Scientist: The target is thioredoxin, and the binder is an antibody Fv.

Target: MKIVVYGTGCANCQALENNARKAVEELGVDAEIVKVKEMDKIFEAGITGTPGLGIDGEIKSMGRIPSADEIKKWINAKK

Starting design: VH: EVQLVQSGAEVKKPGASVKVSCKASGYTPTIYAMHWVRQAPGQGLEWIGGINPRRGNPIYRRKFQGRVTMTADTSTSTVYMELSSLRSEDTAVYYCARTNAGDRFYWGQGTLVTVSS VL: DVQVTQSPSSLSASVGDRVTITCRSSQSLLDDDDDIHLSWYLHKPGKAPQLLIYEASRRASGVPDRFSGSGSGTDFTLTISSLQPEDFATYYCMQQFDFILTFGQGTKVEIK

Co-folded model of the target and the binder:
Amino acid sequence: MKIVVYGTGCANCQALENNARKAVEELGVDAEIVKVKEMDKIFEAGITGTPGLGIDGEIKSMGRIPSADEIKKWINAKK
Amino acid sequence: EVQLVQSGAEVKKPGASVKVSCKASGYTPTIYAMHWVRQAPGQGLEWIGGINPRRGNPIYRRKFQGRVTMTADTSTSTVYMELSSLRSEDTAVYYCARTNAGDRFYWGQGTLVTVSS
Amino acid sequence: DVQVTQSPSSLSASVGDRVTITCRSSQSLLDDDDDIHLSWYLHKPGKAPQLLIYEASRRASGVPDRFSGSGSGTDFTLTISSLQPEDFATYYCMQQFDFILTFGQGTKVEIK
């Protein structure tokens, strides 16, 4: 499972990354968390508001910070 | 080097629309966003929005949402900005700007749009 | 949205003067790689904006070393050490920490 955090590394982007790591740890899943920080790559991925979150190539959110519980729901739905 | 060439000056009446073009020349990967910025007389620089030319998806400043449309034609390396329901306060010089890589913006020469009754 | 506020709105100065312009951001512009997302532009009527400083403190190519930038986090300064005739212009700070470009309101530097 690959979880992508889209953002330039601002405080909100770091908060999203932390929530994603928390979700992965609490579920005990084998997931890789990857950051995409280049604005043009973020834009090309279809993200029009940062931070953004993708799971296995599917964009789950943009322009907000989903909670760890919300991310767990998305991870469990992929199983 | 990237060169951005904009369409010529326009004179419009209130309530009309204007469409400004911005053509890129030189090597420019299509993934780089084109931004539009304006300056009204006696005012500062104001960002209007931006568009990713390859995907054709724009982001507009909230103030302009509903009145602005940005489009791209990758075959001609041209981006367009159309502003509708023009008012006298839309009188401004309109600039396109694009980064080639990193944080450096290349700017077009500007297009004067005058809105007068 | 990130807001940036410049001070002063205008100033009068003579050739040879030291000029200082400040910019304050509503949020930190420092990313998690310690890169700073603030730039300074010079703008004259009838011309395109000209980049002076990027990453808060780095001079763009061809910009004279009388221009310098400093600051981090939320508070930034542009300094012109000895004002020249070609430096009478309006100066803007600008941030791009997201897709949105945010300019300060500008600082007009006028001849005394």

How does it sit?

Colleague: All structures and outcomes here are computed, not measured. H: and L: mark the binder's heavy and light chains, target residues have no prefix, and numbering is sequential along each chain.

The heavy chain meets the helix carrying Asp40, Phe43 and Glu44. Acidic CDR-L1 faces Gly9, Lys35 and Lys37, while CDR-L3 reaches Thr8, Cys10 and a largely hydrophobic patch around Ile42.

Scientist: What does L:Asp31Ser/L:Asp98Thr do?

Colleague: L:Asp31 rests against Gly9, and L:Asp98 hydrogen-bonds to Thr50. The candidate ranks lower than the starting design, which remains the parent sequence. Its pose is too uncertain to explain why.

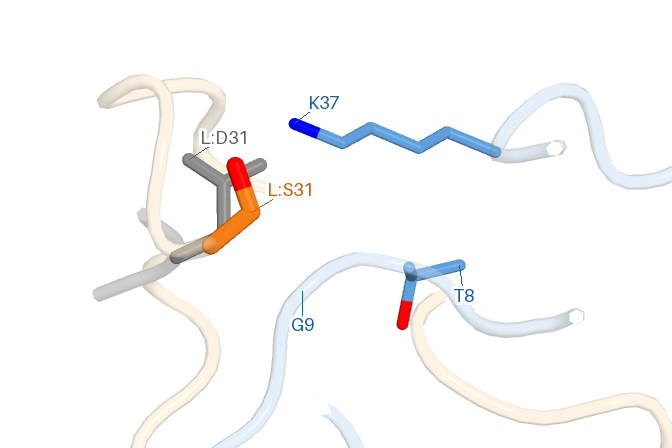
L:Asp31Ser near Thr8, Gly9 and Lys37, with the old side chain gray, the new one orange and target residues blue. Throughout, dashed lines are the polar contacts of just the one model drawn; some don't hold up in repeat predictions, and the text doesn't count them.

Scientist: And L:Asp32Leu/L:Asp98Thr?

Colleague: L:Asp32 has a backbone hydrogen bond with Gly9, touches Gln14 and forms salt bridges with Lys35 and Lys37, though it lies near the like-charged Glu17. L:Asp98 bonds to Thr50. This pair is predicted to bind worse. No reliable pose emerges, so lost attraction to the lysines is only a possible cause.

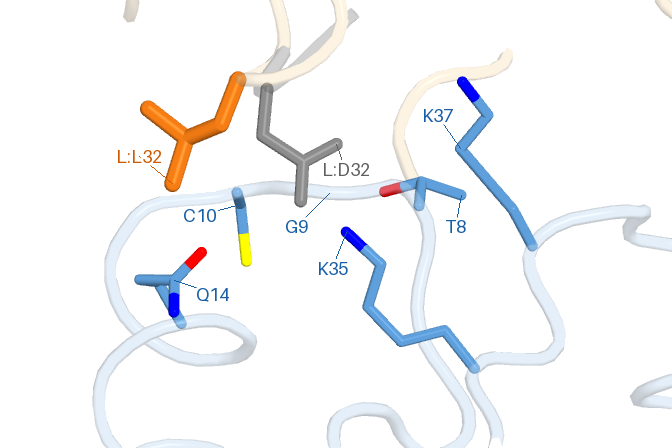
L:Asp32Leu near Gly9, Gln14, Lys35 and Lys37.

Scientist: What about H:Ile31Asp/H:Tyr32His/L:Phe99Leu?

Colleague: In CDR-H1, H:Ile31 grazes Asp40 and Glu44, and H:Tyr32 leans on Asp40. L:Phe99 covers Met39, Ile42, Phe43 and Ile47 through Thr50. The candidate is favored by the calculation and becomes the parent sequence. H:His32 adds a hydrogen bond to Asp40, L:Leu99 covers the same patch, and H:Asp31 stays peripheral. A polar partner for the carboxylate may help, but no mutation can be credited alone.

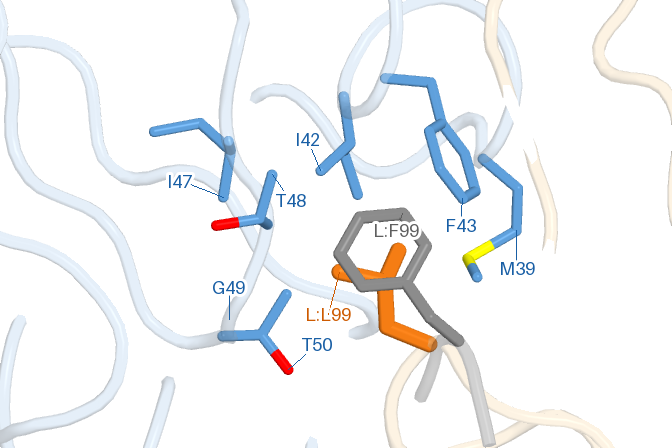
L:Phe99Leu beside Met39, Ile42, Phe43 and Ile47 through Thr50.

Scientist: How does H:Asn100Gly/L:Asp31Ser/L:Phe97Tyr fare?

Colleague: H:Asn100, in CDR-H3, has no lasting target contact. L:Asp31 now pairs with Lys37 besides touching Gly9. L:Phe97 lies along Thr8, Gly9 and Cys10, its backbone bonded to Thr8. The combination ranks lower. L:Ser31 keeps only Gly9, and neither L:Tyr97 nor H:Gly100 engages steadily. Losing the salt bridge and the Thr8 bond could explain it.

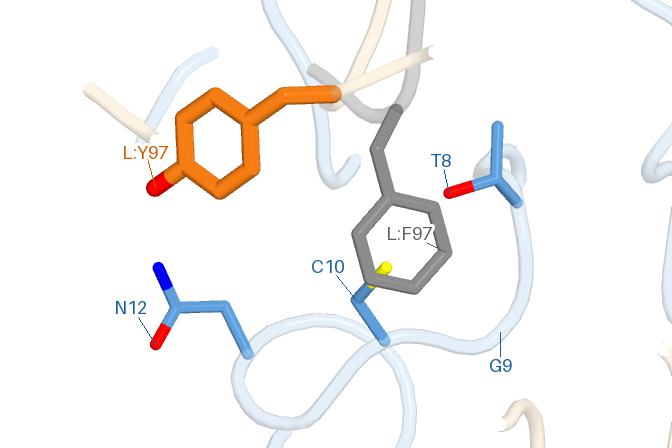
L:Phe97Tyr near Thr8, Gly9, Cys10 and Asn12.

Scientist: And just L:Asp31Ser/L:Phe97Tyr?

Colleague: The same contacts with Lys37 and the Thr8 loop are involved. Binding is predicted to be weaker than for the parent sequence. There is no dependable pose, but these mutations evidently rank lower even without H:Asn100Gly.

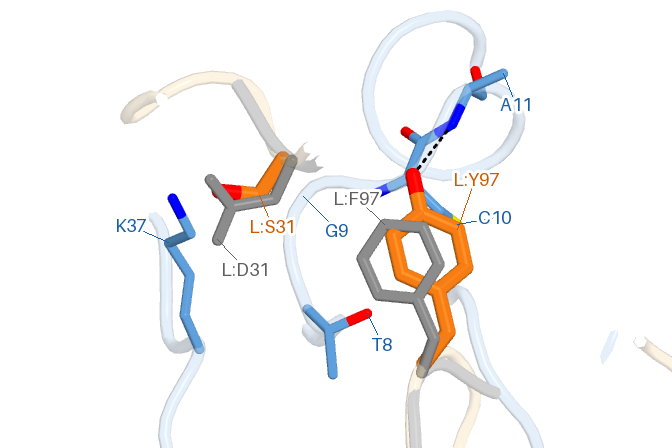
L:Asp31Ser/L:Phe97Tyr near Thr8 through Ala11 and Lys37.

Scientist: What happens with H:Ala33Ser/L:His37Phe?

Colleague: H:Ala33 touches Phe43 and bonds to Asp40 through its backbone, while L:His37 in CDR-L1 brushes Thr8. The pair is disfavored by the calculation. The serine adds a hydrogen bond to Asp40, and the phenylalanine settles against Thr8. L:Asp33 gains a salt bridge to Lys35 and L:Asp35 to Lys37, but L:Asp32 loses its Gly9 bond and Lys37 bridge, and L:Phe97 leaves Gly9. That rearrangement may outweigh the gains.

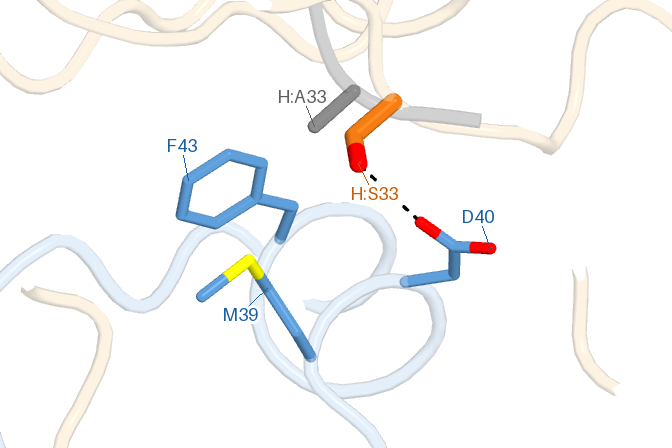
H:Ala33Ser beside Met39, Asp40 and Phe43.

Scientist: What of L:Asp32Leu/L:Leu99Ile?

Colleague: L:Asp32 holds Gly9, Gln14, Lys35 and Lys37, and L:Leu99 spans the hydrophobic patch. This candidate is predicted to bind more weakly. L:Leu32 keeps Gly9 and Gln14 but cannot form salt bridges, although L:Asp35 picks up Lys37. L:Ile99 reaches only Phe43 and Thr48, and L:Phe97 loses packing on Thr8 and Gly9. Both the lost charge and isoleucine's branching near the backbone may contribute.

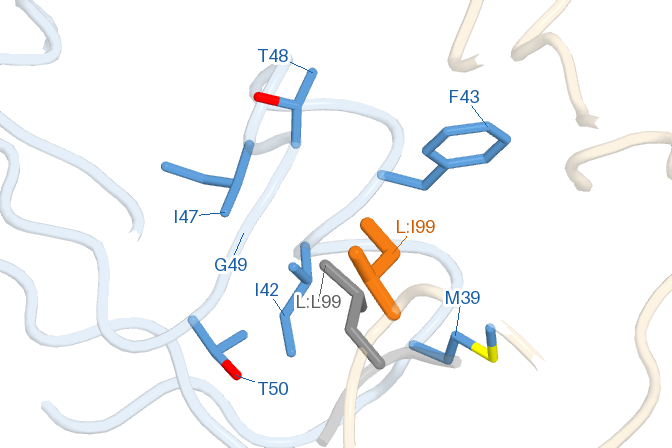
L:Leu99Ile beside Met39, Ile42, Phe43 and Ile47 through Thr50.

Scientist: How about H:Pro58His/L:Phe97Val?

Colleague: H:Pro58, in CDR-H2, skims Thr48, and L:Phe97 lies along Thr8 to Cys10. The pair ranks higher and is the new parent sequence. H:His58 remains marginal, while L:Val97 keeps the Thr8 backbone bond and packs only against Cys10. H:Asn52 gains a hydrogen bond to Glu44, though H:Arg55 and L:Leu99 shed some packing. Perhaps the smaller valine lets the binder settle differently, but the contacts give no clear explanation.

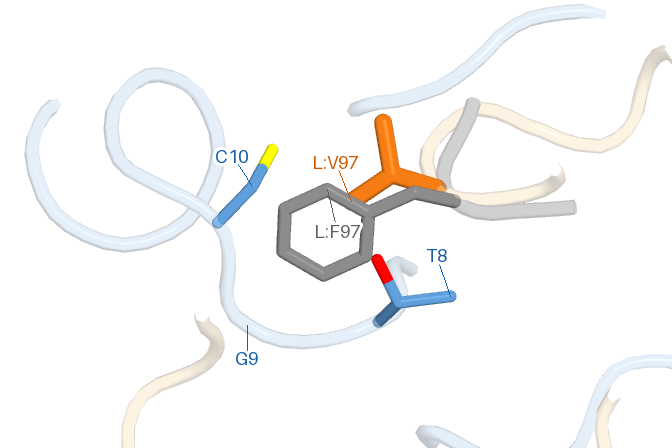
L:Phe97Val beside Thr8, Gly9 and Cys10.

Scientist: And H:Ala33Ser/H:Asn57Ile?

Colleague: H:Ala33 contacts Asp40 and Phe43, and H:Asn57 hydrogen-bonds to the Phe43 backbone. The candidate is predicted to bind more tightly and becomes the parent sequence. H:Ser33 adds a bond to Asp40, and H:Ile57 trades a polar contact for packing against Phe43. H:Thr99 now presses on Asp40, while H:His32 loses its bond there. A hydroxyl by the carboxylate and a hydrophobic group by the phenylalanine plausibly suit this helix. Since the serine ranks lower alongside L:His37Phe, its context seems to matter.

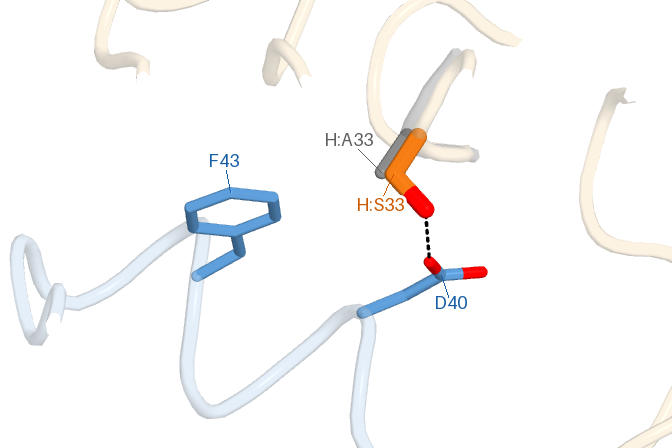
H:Ala33Ser beside Asp40 and Phe43.

Scientist: What does L:Asp31Ser/L:Val97Tyr do here?

Colleague: L:Asp31 contacts Gly9 and Lys37, and L:Val97 holds Thr8 and Cys10. This ranks far lower. Packing on Gly9 and Cys10 survives, but the mutated residues lose the Lys37 salt bridge and Thr8 bond. New contacts from L:Asp98 to Thr50 and H:Ile57 to Gly46 apparently cannot compensate.

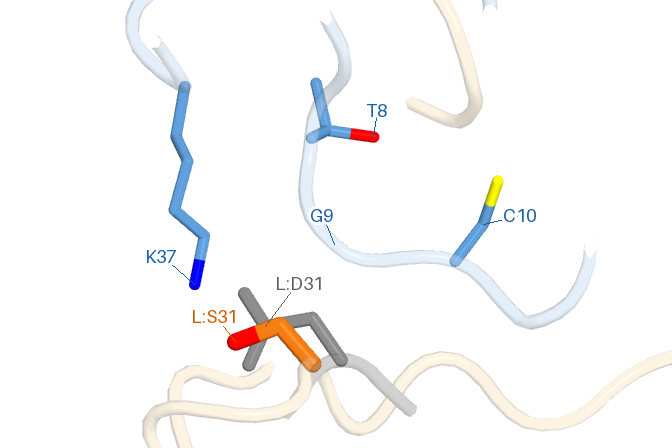
L:Asp31Ser near Thr8, Gly9, Cys10 and Lys37.

Scientist: And L:Val97Tyr/L:Asp98Thr?

Colleague: Beside the valine on Thr8 and Cys10, L:Asp98 now only grazes Met39 and Thr50. The pair is strongly disfavored by the calculation. The tyrosine keeps the valine's contacts, and the threonine skims Thr50. Elsewhere, L:Asp32 loses its Gly9 bond, L:Leu99 leaves Ile47 and H:Thr99 stops packing against Asp40, suggesting a disturbance across the interface.

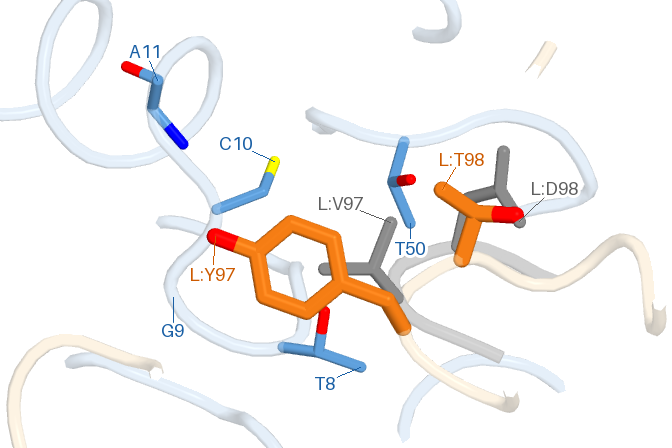
L:Val97Tyr/L:Asp98Thr near Thr8 through Ala11 and Thr50.

Scientist: How does H:Asn100Gly/L:Val97Tyr compare?

Colleague: H:Asn100 makes no persistent contact, and L:Val97 meets Thr8 and Cys10. The candidate is predicted to bind worse. The tyrosine adds packing on Thr8 and a bond to the Cys10 backbone, but L:His37 loses the packing it now has on Thr8. The glycine remains uninvolved. Tyrosine may displace its neighbor, or glycine may loosen CDR-H3.

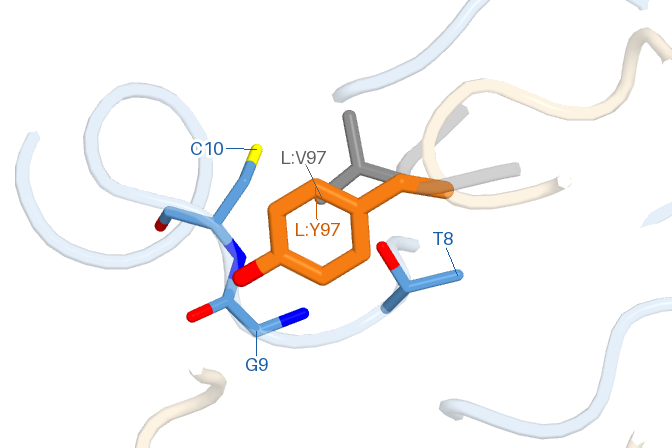
L:Val97Tyr beside Thr8, Gly9 and Cys10.

Scientist: What about H:Arg55Lys/H:Thr99Leu/L:His37Phe?

Colleague: H:Arg55 lies against Glu44 and bonds to its backbone, H:Thr99 hydrogen-bonds to Asp40, and L:His37 rests on Thr8. Predicted binding is far weaker. The lysine keeps only the backbone bond, and the leucine scarcely reaches Asp40, though H:His32 regains its bond there. The phenylalanine extends onto Gly9, which L:Asp32 leaves. A nonpolar group facing Asp40 and crowding at Gly9 are both plausible costs.

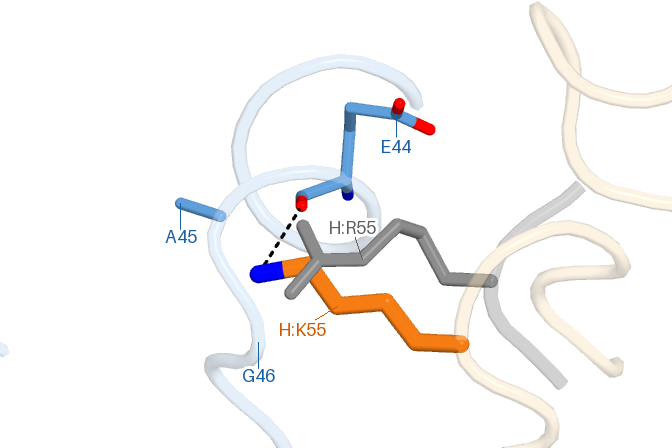
H:Arg55Lys beside Glu44, Ala45 and Gly46.

Scientist: And H:Arg55Lys/L:Val97Tyr?

Colleague: The arginine holds Glu44, and the valine Thr8 and Cys10. This pair ranks lower. Yet those contacts persist, the lysine adds a salt bridge to Glu44, and the tyrosine bonds to the Cys10 backbone. The contacts do not explain the result.

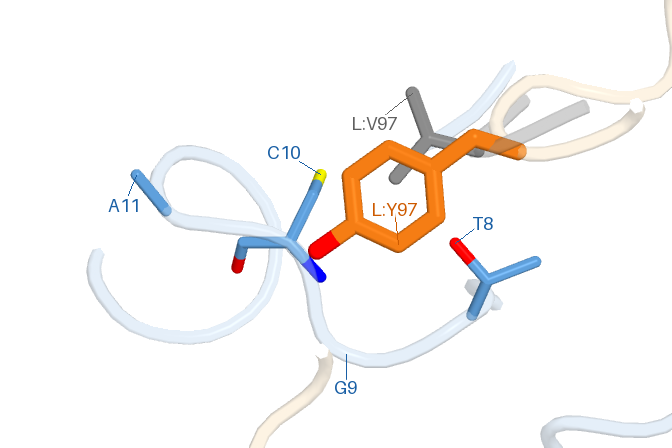
L:Val97Tyr beside Thr8, Gly9, Cys10 and Ala11.

Scientist: What happens with H:Ala101Pro/L:His37Phe/L:Val97Tyr?

Colleague: H:Ala101 has no stable contact, L:His37 touches Thr8, and L:Val97 meets Thr8 and Cys10. The candidate is predicted to bind far worse. The proline stays uninvolved, the phenylalanine spreads onto Gly9, and the tyrosine keeps only Cys10. The backbone bonds to Thr8 and Gly9 disappear, as does the H:Asn52 bond to Glu44, despite some heavy-chain gains at Asp40 and Gly46. The larger rings may crowd the target loop.

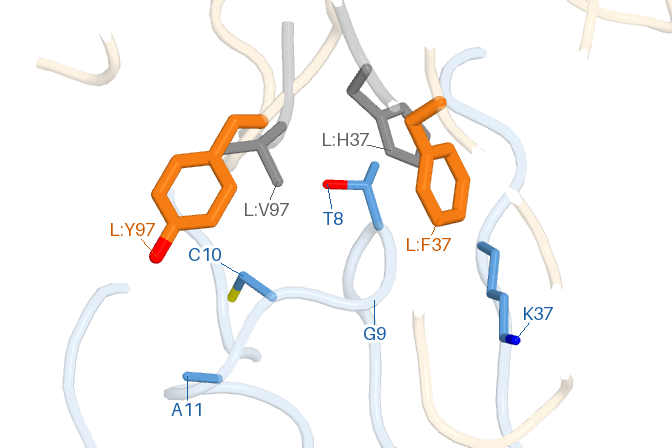
L:His37Phe/L:Val97Tyr near Thr8 through Ala11 and Lys37.

Scientist: Which design ranks highest overall?

Colleague: The one carrying H:Ile31Asp/H:Tyr32His/H:Ala33Ser/H:Asn57Ile/H:Pro58His/L:Phe97Val/L:Phe99Leu. It ranks far higher than the starting design, and its interface is predicted with moderate confidence.

Final design: VH: EVQLVQSGAEVKKPGASVKVSCKASGYTPTDHSMHWVRQAPGQGLEWIGGINPRRGIHIYRRKFQGRVTMTADTSTSTVYMELSSLRSEDTAVYYCARTNAGDRFYWGQGTLVTVSS VL: DVQVTQSPSSLSASVGDRVTITCRSSQSLLDDDDDIHLSWYLHKPGKAPQLLIYEASRRASGVPDRFSGSGSGTDFTLTISSLQPEDFATYYCMQQVDLILTFGQGTKVEIK

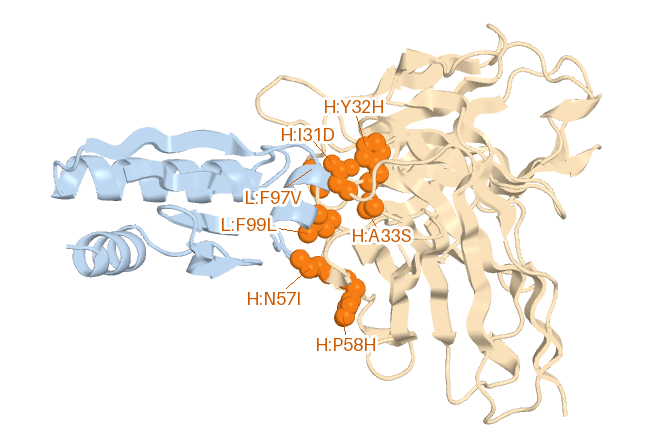
The whole final complex, with the target pale blue, the binder pale orange and side chains that differ from the start as orange spheres.

Scientist: So what does this target want from a binder?

Colleague: Every candidate combines mutations, so preferences at single positions are inferences. Along the helix, the predictions favor compact polar side chains around Asp40, namely H:His32, H:Ser33 and H:Thr99. They favor hydrophobic cover for Phe43 from H:Ile57 and H:Ile59, and hydrogen-bond donors or positive charge at Glu44 from H:Asn52, H:Arg54 and H:Arg55.

On the light chain, they favor L:Asp31, L:Asp32 and L:Asp33 facing the lysines, and L:Leu99 across the patch around Met39, Ile42 and Ile47. They also favor backbone bonds from L:Asp32 to Gly9 and from a compact L:Val97 to Thr8.

Avoid L:Tyr97 and L:Phe37, which appear only in lower-ranked candidates, and be wary of removing CDR-L1's negative charge or replacing L:Asp98 with threonine. The predictions favor keeping the helix and the Thr8 loop engaged together, and extra local contacts alone do not ensure a higher rank.